# Mutations in a minibinder against a Magnetococcales DUF302 protein

The target is a DUF302 domain-containing protein from Magnetococcales, and the sequence used may represent a single domain. Its binding site spans a helix bearing aliphatic and lysine side chains, strands with both nonpolar and polar residues, and neighbouring helical segments.

Target sequence: MSDTHSTYALVQPVAGEFSQVVELVRQALAAQGFGILTEIDVSTTLKKKLGVDHPRTLILGACNPPLAHKALVAAPDISVLLPCNVVVREGEGGVEVAAIAPMTMATMISDKAVDEVATEADRRIRAALATLPSRG

Starting binder, 88 residues: SKKDEKFKKQTIMDMIARLLVMVEDVDPDKDDEYIEKIKEAMKIPDLKEKGKALYEIFKEFADEYKDQYPDYIAQEEAFFKLALKILQ

A model of the two together, with the target as the first chain:
Amino acid sequence: MSDTHSTYALVQPVAGEFSQVVELVRQALAAQGFGILTEIDVSTTLKKKLGVDHPRTLILGACNPPLAHKALVAAPDISVLLPCNVVVREGEGGVEVAAIAPMTMATMISDKAVDEVATEADRRIRAALATLPSRG
Amino acid sequence: SKKDEKFKKQTIMDMIARLLVMVEDVDPDKDDEYIEKIKEAMKIPDLKEKGKALYEIFKEFADEYKDQYPDYIAQEEAFFKLALKILQ
Repeated sequence: MSDTHSTYALVQPVAGEFSQVVELVRQALAAQGFGILTEIDVSTTLKKKLGVDHPRTLILGACNPPLAHKALVAAPDISVLLPCNVVVREGEGGVEVAAIAPMTMATMISDKAVDEVATEADRRIRAALATLPSRG
Repeated sequence: SKKDEKFKKQTIMDMIARLLVMVEDVDPDKDDEYIEKIKEAMKIPDLKEKGKALYEIFKEFADEYKDQYPDYIAQEEAFFKLALKILQ
């Protein structure tokens, strides 16, 4: 189970119907202080623009304002890496949630304050994902 | 591995969706032009080369609009650079 985790993504199977899981993710992120700044409906966009069928997929750009402020003060160029992306998608076995590992930000900008923000964002994203109902 | 290939294919589709959304948000008159560029890139079978082609399409659009939308373009460029790392 834990072996599905990669260095760039936290991937977790989640019980529930796609739309229900999206709402659970929004609420879990909000409980950790993340609002949603951006949404990209991948599957709807691909169908509308290219006529391509793709499993339902929604990218949520999550931002925690205190963490974002700390990062921007310390390393103004960090704005290119915000917000943190959390993806809800249908897979072969049901719905899964995938978040880009916040520590990936630290690999692109070498700065101690960025490392601290990435560590705290990682902790909060993992805490949010831990509240989601397990599928297996 | 199969997990890596699945993640890379999803990364490609995310790049495509982001490109399509950015063009529509910034300059919808260019939608048809960029749809055709993206369709040509989609024909490339190698995921690494497909990703490079999509990045070049992004850069073409970004170079025109980075003065007007510096934060949006910078945010998307960071995503595309990360995506290229994933596709290596």

The binder engages this site through helices 1, 2 and 4. All structures and effects described here are computational predictions, with no confirmation by experiment. Every mutation is in the binder, and each variant is compared with its parent, the best design up to that point.

## Ala74Lys

Ala74Lys, in helix 4, is predicted to be neutral. The alanine rests against target Val80, whereas the lysine finds no consistent partner, and binder Ile35 gains a contact with target Leu50. The Val80 contact appears dispensable. The starting design remains the parent.

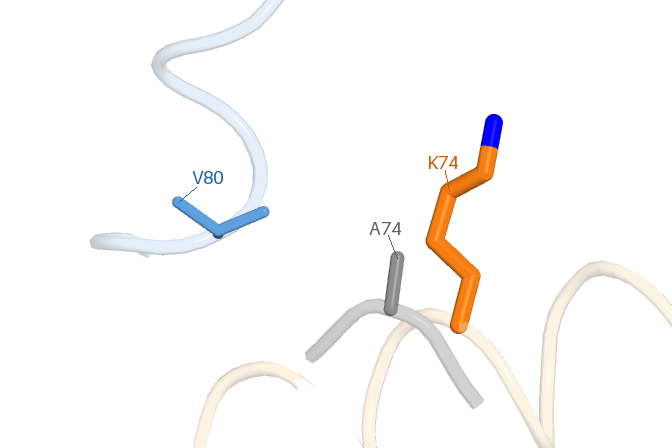
Ala74Lys near target Val80, with the old side chain in gray, the new one in orange and the target in blue. In every panel, a dashed line is a polar contact in that particular model; the discussion ignores those that don't recur across predictions.

## Glu24Thr

Glu24Thr, in helix 1, is expected to reduce affinity greatly. The glutamate lies along target Lys49 and forms a salt bridge with it, while the variant cannot be placed reliably on the target. Threonine probably lacks both the reach and the charge to pair with this lysine, and Glu24 stays.

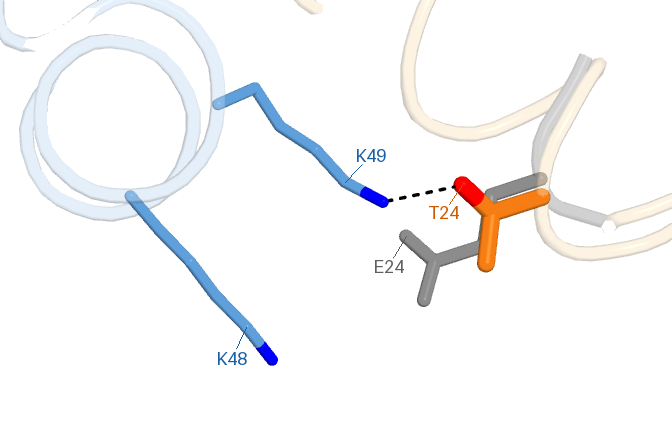
Glu24Thr beside target Lys48 and Lys49.

## Ala17Tyr/Val21Tyr

With Ala17Tyr/Val21Tyr in helix 1, predicted binding is sharply reduced. In the parent, Ala17 sits against target Val42, and Val21 only grazes target Ile40 and Thr45. No dependable bound arrangement emerges for the variant. Two aromatic rings may be too bulky for this face of the helix, though their effects cannot be separated. Neither is kept.

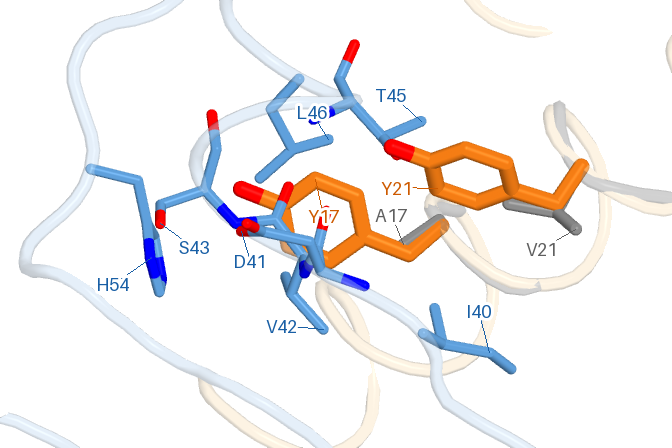
Ala17Tyr/Val21Tyr overlaid on the parent's pose, near target Ile40, Val42, Thr45 and Leu46.

## Gln75Val/Leu82Glu

The helix 4 variant Gln75Val/Leu82Glu is predicted to bind far worse. Binder Gln75 originally contacts target Pro83, and binder Leu82 meets target Ile100 and Thr104. The variant's position on the target is uncertain. Burying a carboxylate against a largely nonpolar patch is a plausible cost, but the shorter, branched Val75 could also contribute. The parent is retained.

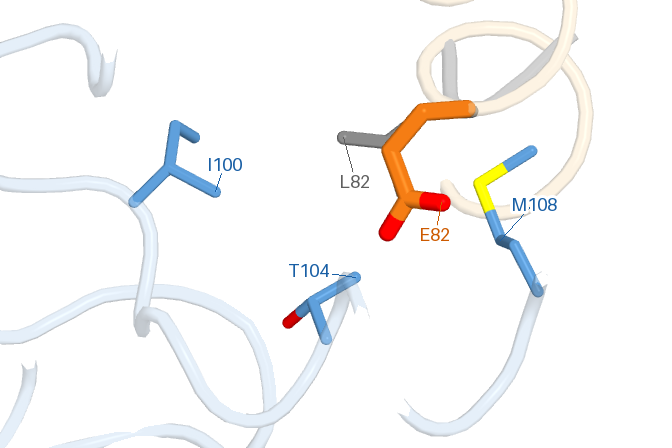
Leu82Glu superimposed on the parent's pose, with target Ile100, Thr104 and Met108.

## Ala17Leu/Ile35Ala

Ala17Leu/Ile35Ala is predicted to weaken binding severely and is discarded. It enlarges the helix 1 residue facing target Val42 and trims the helix 2 residue lying against target Lys49. The modelled complex is too uncertain to show new contacts, so crowding, lost packing or both could be responsible.

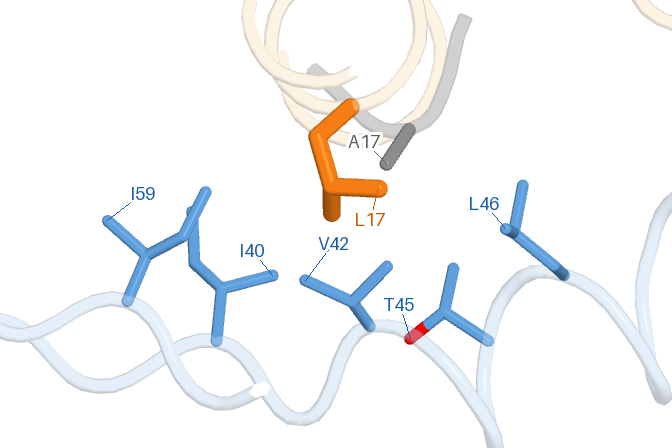
Ala17Leu among target Ile40, Val42, Thr45, Leu46 and Ile59.

## Asp14Leu

Asp14Leu, in helix 1, is predicted to be strongly deleterious. The aspartate touches target Ile59, which might seem to invite a hydrophobic replacement, yet the leucine variant has no well-defined binding mode. The target's strands also carry Asn85 and Arg89, so an acidic group may suit this surface better. The mutation is dropped.

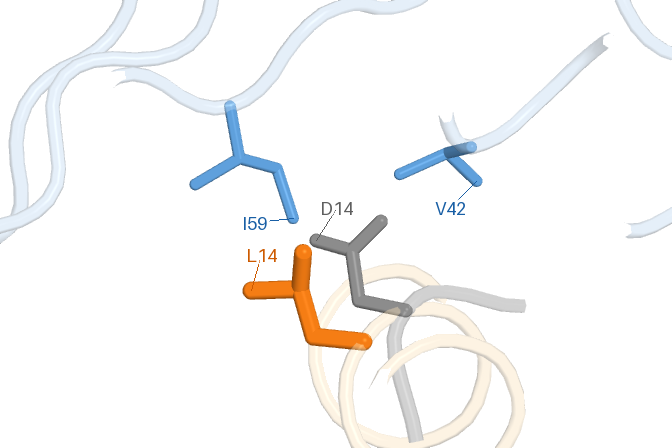
Asp14Leu with target Val42 and Ile59.

## Asp14Glu

Asp14Glu, at the same position, is expected to enhance affinity. Glutamate preserves the contact with target Ile59 and adds a hydrogen bond to target Asn85. Its extra methylene probably lets the carboxylate reach polar partners while the chain stays against the isoleucine. This variant becomes the parent.

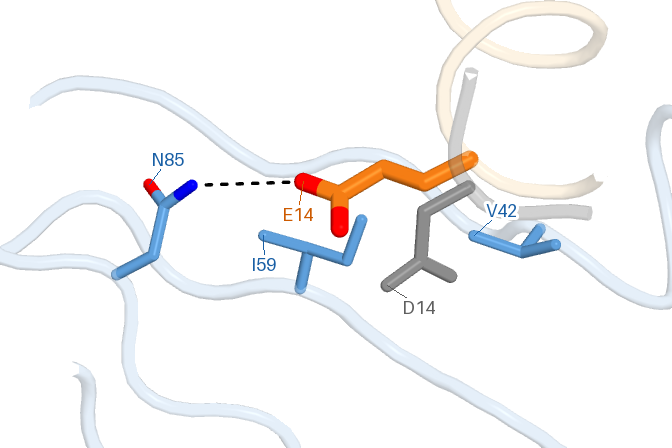
Asp14Glu with target Val42, Ile59 and Asn85.

## Ala17Ile/Ala78Met

Predicted binding is greatly reduced by Ala17Ile/Ala78Met. In the starting complex, Ala17 of helix 1 faces target Val42, and Ala78 of helix 4 fits against target Val80 and Leu81. The variant yields no trustworthy placement. Larger side chains may hold the helices away from the target, although either mutation could account for the loss. Both alanines stay.

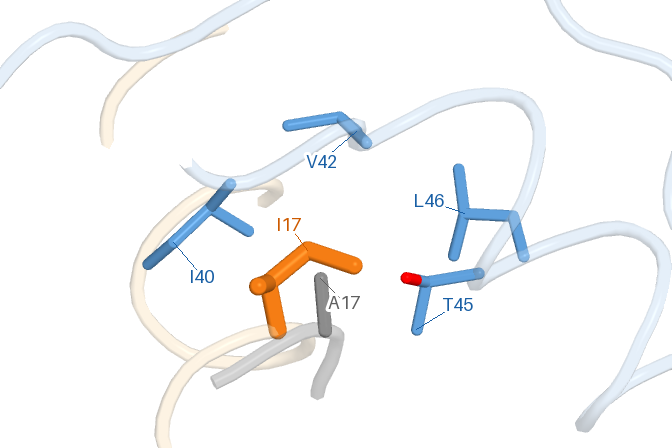
Ala17Ile beside target Ile40, Val42, Thr45 and Leu46.

## Leu82Ile/Ile86Met

Leu82Ile/Ile86Met, in helix 4, is predicted to be beneficial. Binder residue 82 keeps its contact with target Met108 and exchanges target Ile100 for Thr104. Where Ile86 only brushes target Tyr8, the longer, flexible Met86 lies against both Tyr8 and Ile100.

Binder Phe7 and Lys85 also gain contacts with target His5 and Tyr8, respectively, while Glu14 loses its hydrogen bond to target Asn85. The pair seems to cover the nonpolar patch more fully, but neither mutation can be credited alone. Both are carried forward.

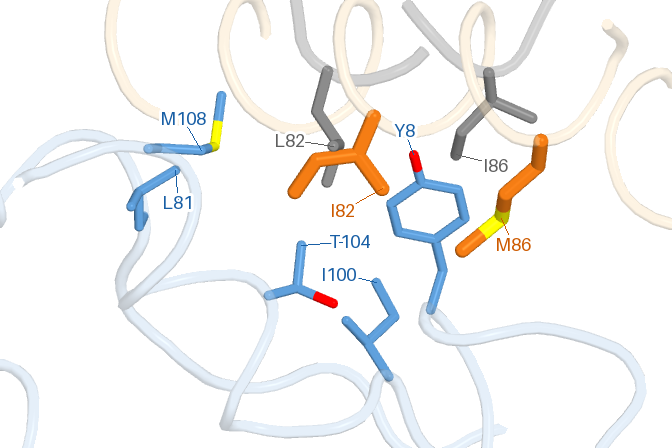
Leu82Ile/Ile86Met with target Tyr8, Leu81, Ile100, Thr104 and Met108.

## Ala17Ile/Val21Thr

Ala17Ile/Val21Thr is predicted to bind much worse and is set aside. The parent's two helix 1 residues contact target Val42 and Thr45, respectively, and the variant's contacts cannot be read with confidence. Every variant that enlarges Ala17 fares badly, which suggests a tight space. Each has a second mutation, however, and here the more polar Thr21 may share the blame.

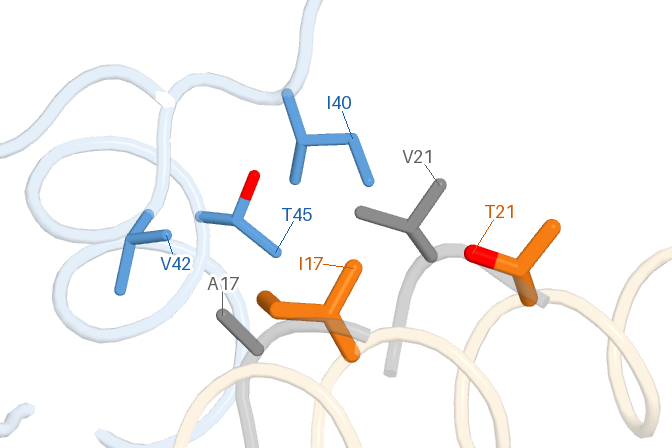
Ala17Ile/Val21Thr facing target Ile40, Val42 and Thr45.

## Asp31Ser

Asp31Ser, in helix 2, is expected to reduce affinity substantially. Aspartate forms a salt bridge with target Lys49, which serine scarcely reaches. A hydrogen bond from binder Gln75 to the backbone of target Leu82 also disappears. Together with Glu24Thr, this suggests that Lys49 is best served by both acidic partners. Asp31 is retained.

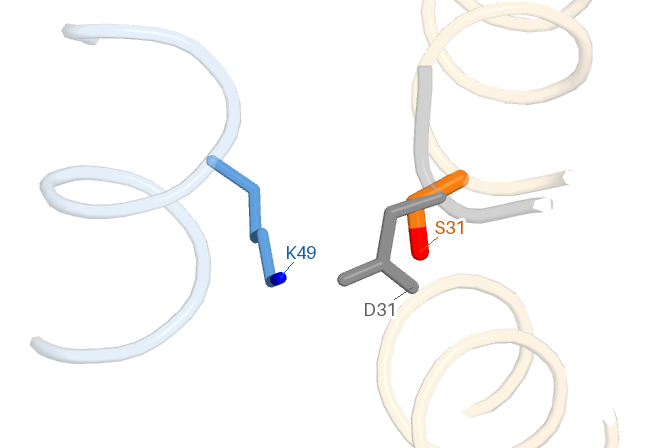
Asp31Ser next to target Lys49.

## Phe79Asn

Phe79Asn, in helix 4, is predicted to strengthen binding greatly. The phenylalanine makes only glancing contact with target Asn85, whereas asparagine hydrogen-bonds to it. A small amide probably complements this polar strand residue better than an aromatic ring does.

Elsewhere, binder Asp4 gains a hydrogen bond to the backbone of target Thr4, and binder Lys81 meets target Met108. The bond from Gln75 to the target backbone is lost here too, so it appears inessential. This variant is the new parent.

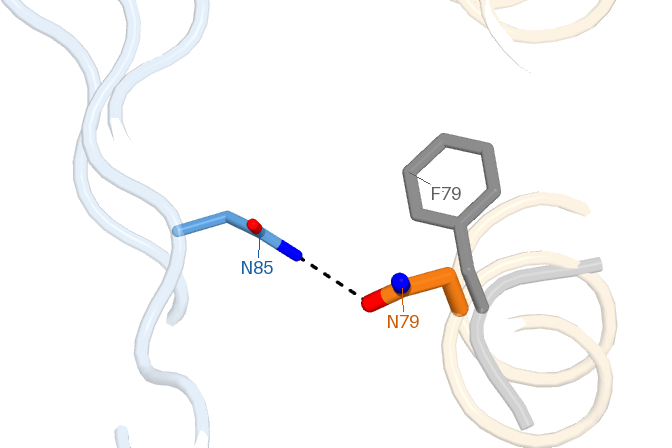
Phe79Asn next to target Asn85.

## Glu14Thr/Asp31Leu

Glu14Thr/Asp31Leu, spanning helices 1 and 2, is predicted to be highly deleterious. In this parent, Glu14 contacts target Ile59 and Val87 and forms a salt bridge with Arg89, but threonine keeps only Ile59. Leu31 touches target Lys49 without replacing the aspartate's charge pairing.

Binder Glu24 also loses a salt bridge to target Lys48, and the Asp4 and Lys81 contacts vanish, although Gln75 regains its backbone bond. Removing two acids that face basic residues is the likely cost, with the share of each unknown. The parent stands.

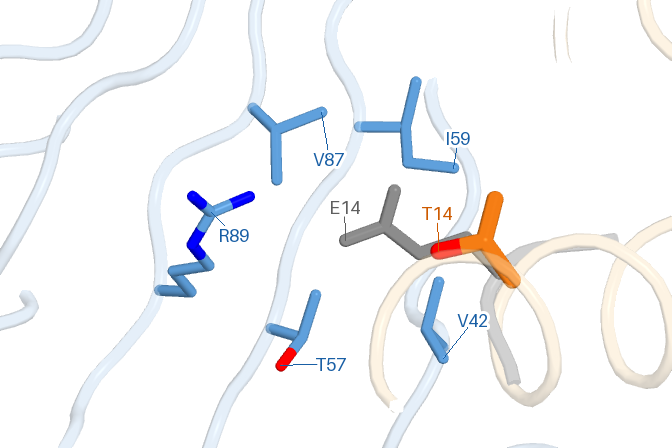
Glu14Thr among target Val42, Thr57, Ile59, Val87 and Arg89.

## Leu20Thr

With Leu20Thr in helix 1, predicted binding is reduced. Leucine nestles among target Thr45, Lys49 and Leu50, while threonine merely skims the first two. Binder Ile38 replaces Met42 against target Leu50, and Asp4 loses its bond to the target backbone. This spot seems to need a larger nonpolar side chain, and Leu20 stays.

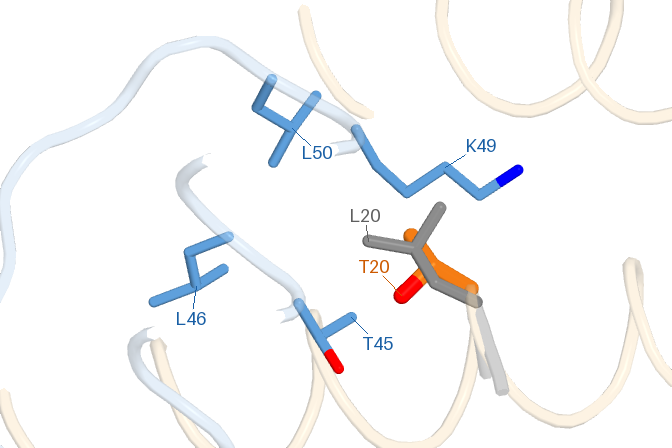
Leu20Thr with target Thr45, Leu46, Lys49 and Leu50.

## Arg18Lys

Arg18Lys, in helix 1, is predicted to weaken binding. Arginine lies against target Ile40 and hydrogen-bonds to target Asn85. Lysine keeps Ile40 and adds target Ile59 but lacks that bond, while binder Gln75 recovers its bond to the target backbone. Positive charge alone apparently cannot replace the reach and geometry of the guanidinium group. The mutation is not adopted.

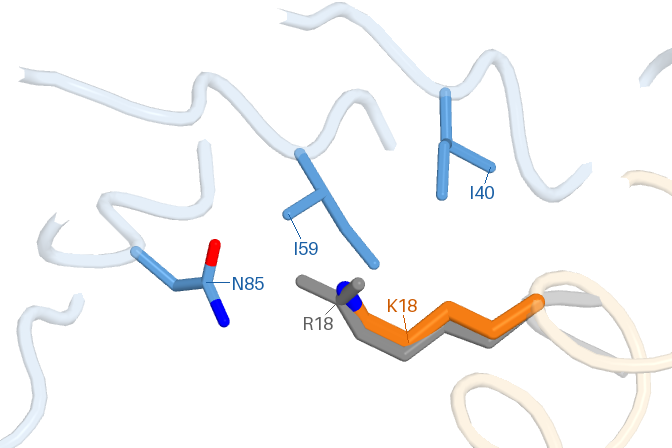
Arg18Lys near target Ile40, Ile59 and Asn85.

## Arg18Leu

The Arg18Leu variant is predicted to bind worse. Leucine likewise contacts target Ile40 and Ile59 without bonding to Asn85. Binder Val21 gains a contact with target Ile40, and Asp4 loses its bond to target Thr4. Both replacements suggest that extra nonpolar packing does not make up for the arginine's hydrogen bond, and Arg18 is kept.

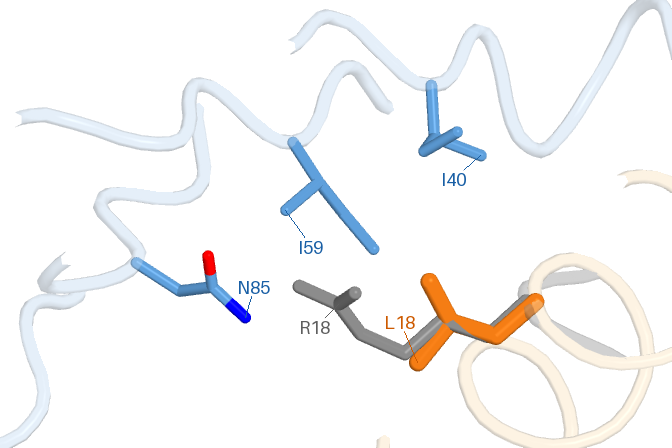
Arg18Leu near target Ile40, Ile59 and Asn85.

## Lys85Gln

Lys85Gln, in helix 4, leaves predicted binding essentially unchanged. Lysine rests on target Tyr8, whereas glutamine makes only marginal contact with target Tyr8, Thr104 and Met108. Binder Asp4 and Phe7 also lose their contacts with target Thr4 and His5, respectively. These interactions appear to contribute little, and the parent is retained.

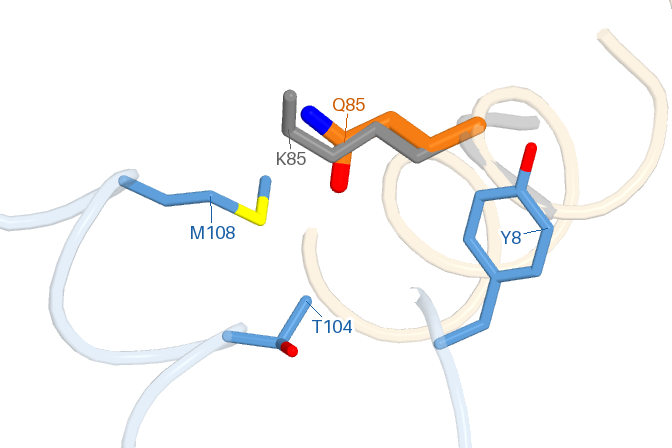
Lys85Gln with target Tyr8, Thr104 and Met108.

## Asp14Glu/Phe79Asn/Leu82Ile/Ile86Met

The best design overall combines Asp14Glu/Phe79Asn/Leu82Ile/Ile86Met. It is predicted to bind far better than the starting design, and its interface is modelled with confidence.

Final binder sequence: SKKDEKFKKQTIMEMIARLLVMVEDVDPDKDDEYIEKIKEAMKIPDLKEKGKALYEIFKEFADEYKDQYPDYIAQEEANFKIALKMLQ

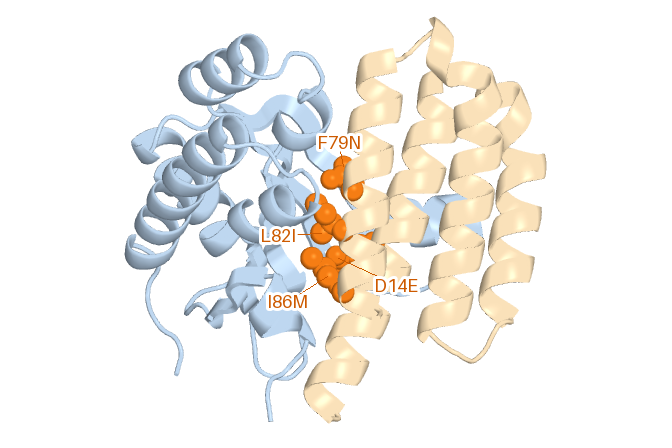
The final complex, with the target in pale blue, the binder in pale orange and the side chains that differ from the start as orange spheres.

## What the target wants from a binder

Along the target's lysine-bearing helix, the predictions favor acidic residues beside hydrophobic packing. Binder Glu24 and Asp31 pair with target Lys49, with Glu24 also reaching Lys48, while binder Leu20 fills the space among target Thr45, Lys49 and Leu50.

Over the strands, they favor polar side chains of suitable length: Glu14 to cross target Ile59 and pair with Arg89, and Arg18 and Asn79 to hydrogen-bond with target Asn85. The nonpolar patch around target Tyr8, Ile100, Met105 and Met108 suits binder Ile82 and Met86 together. Binder positions 74 and 85 each tolerate the one substitution tried.

The predictions argue against removing the acids at binder positions 14, 24 and 31, making Leu20 small and polar, or trading the Arg18 hydrogen bond for packing. They also disfavor added bulk at position 17, and possibly bulk at 78 or a negative charge at 82, although that evidence comes only from double mutations.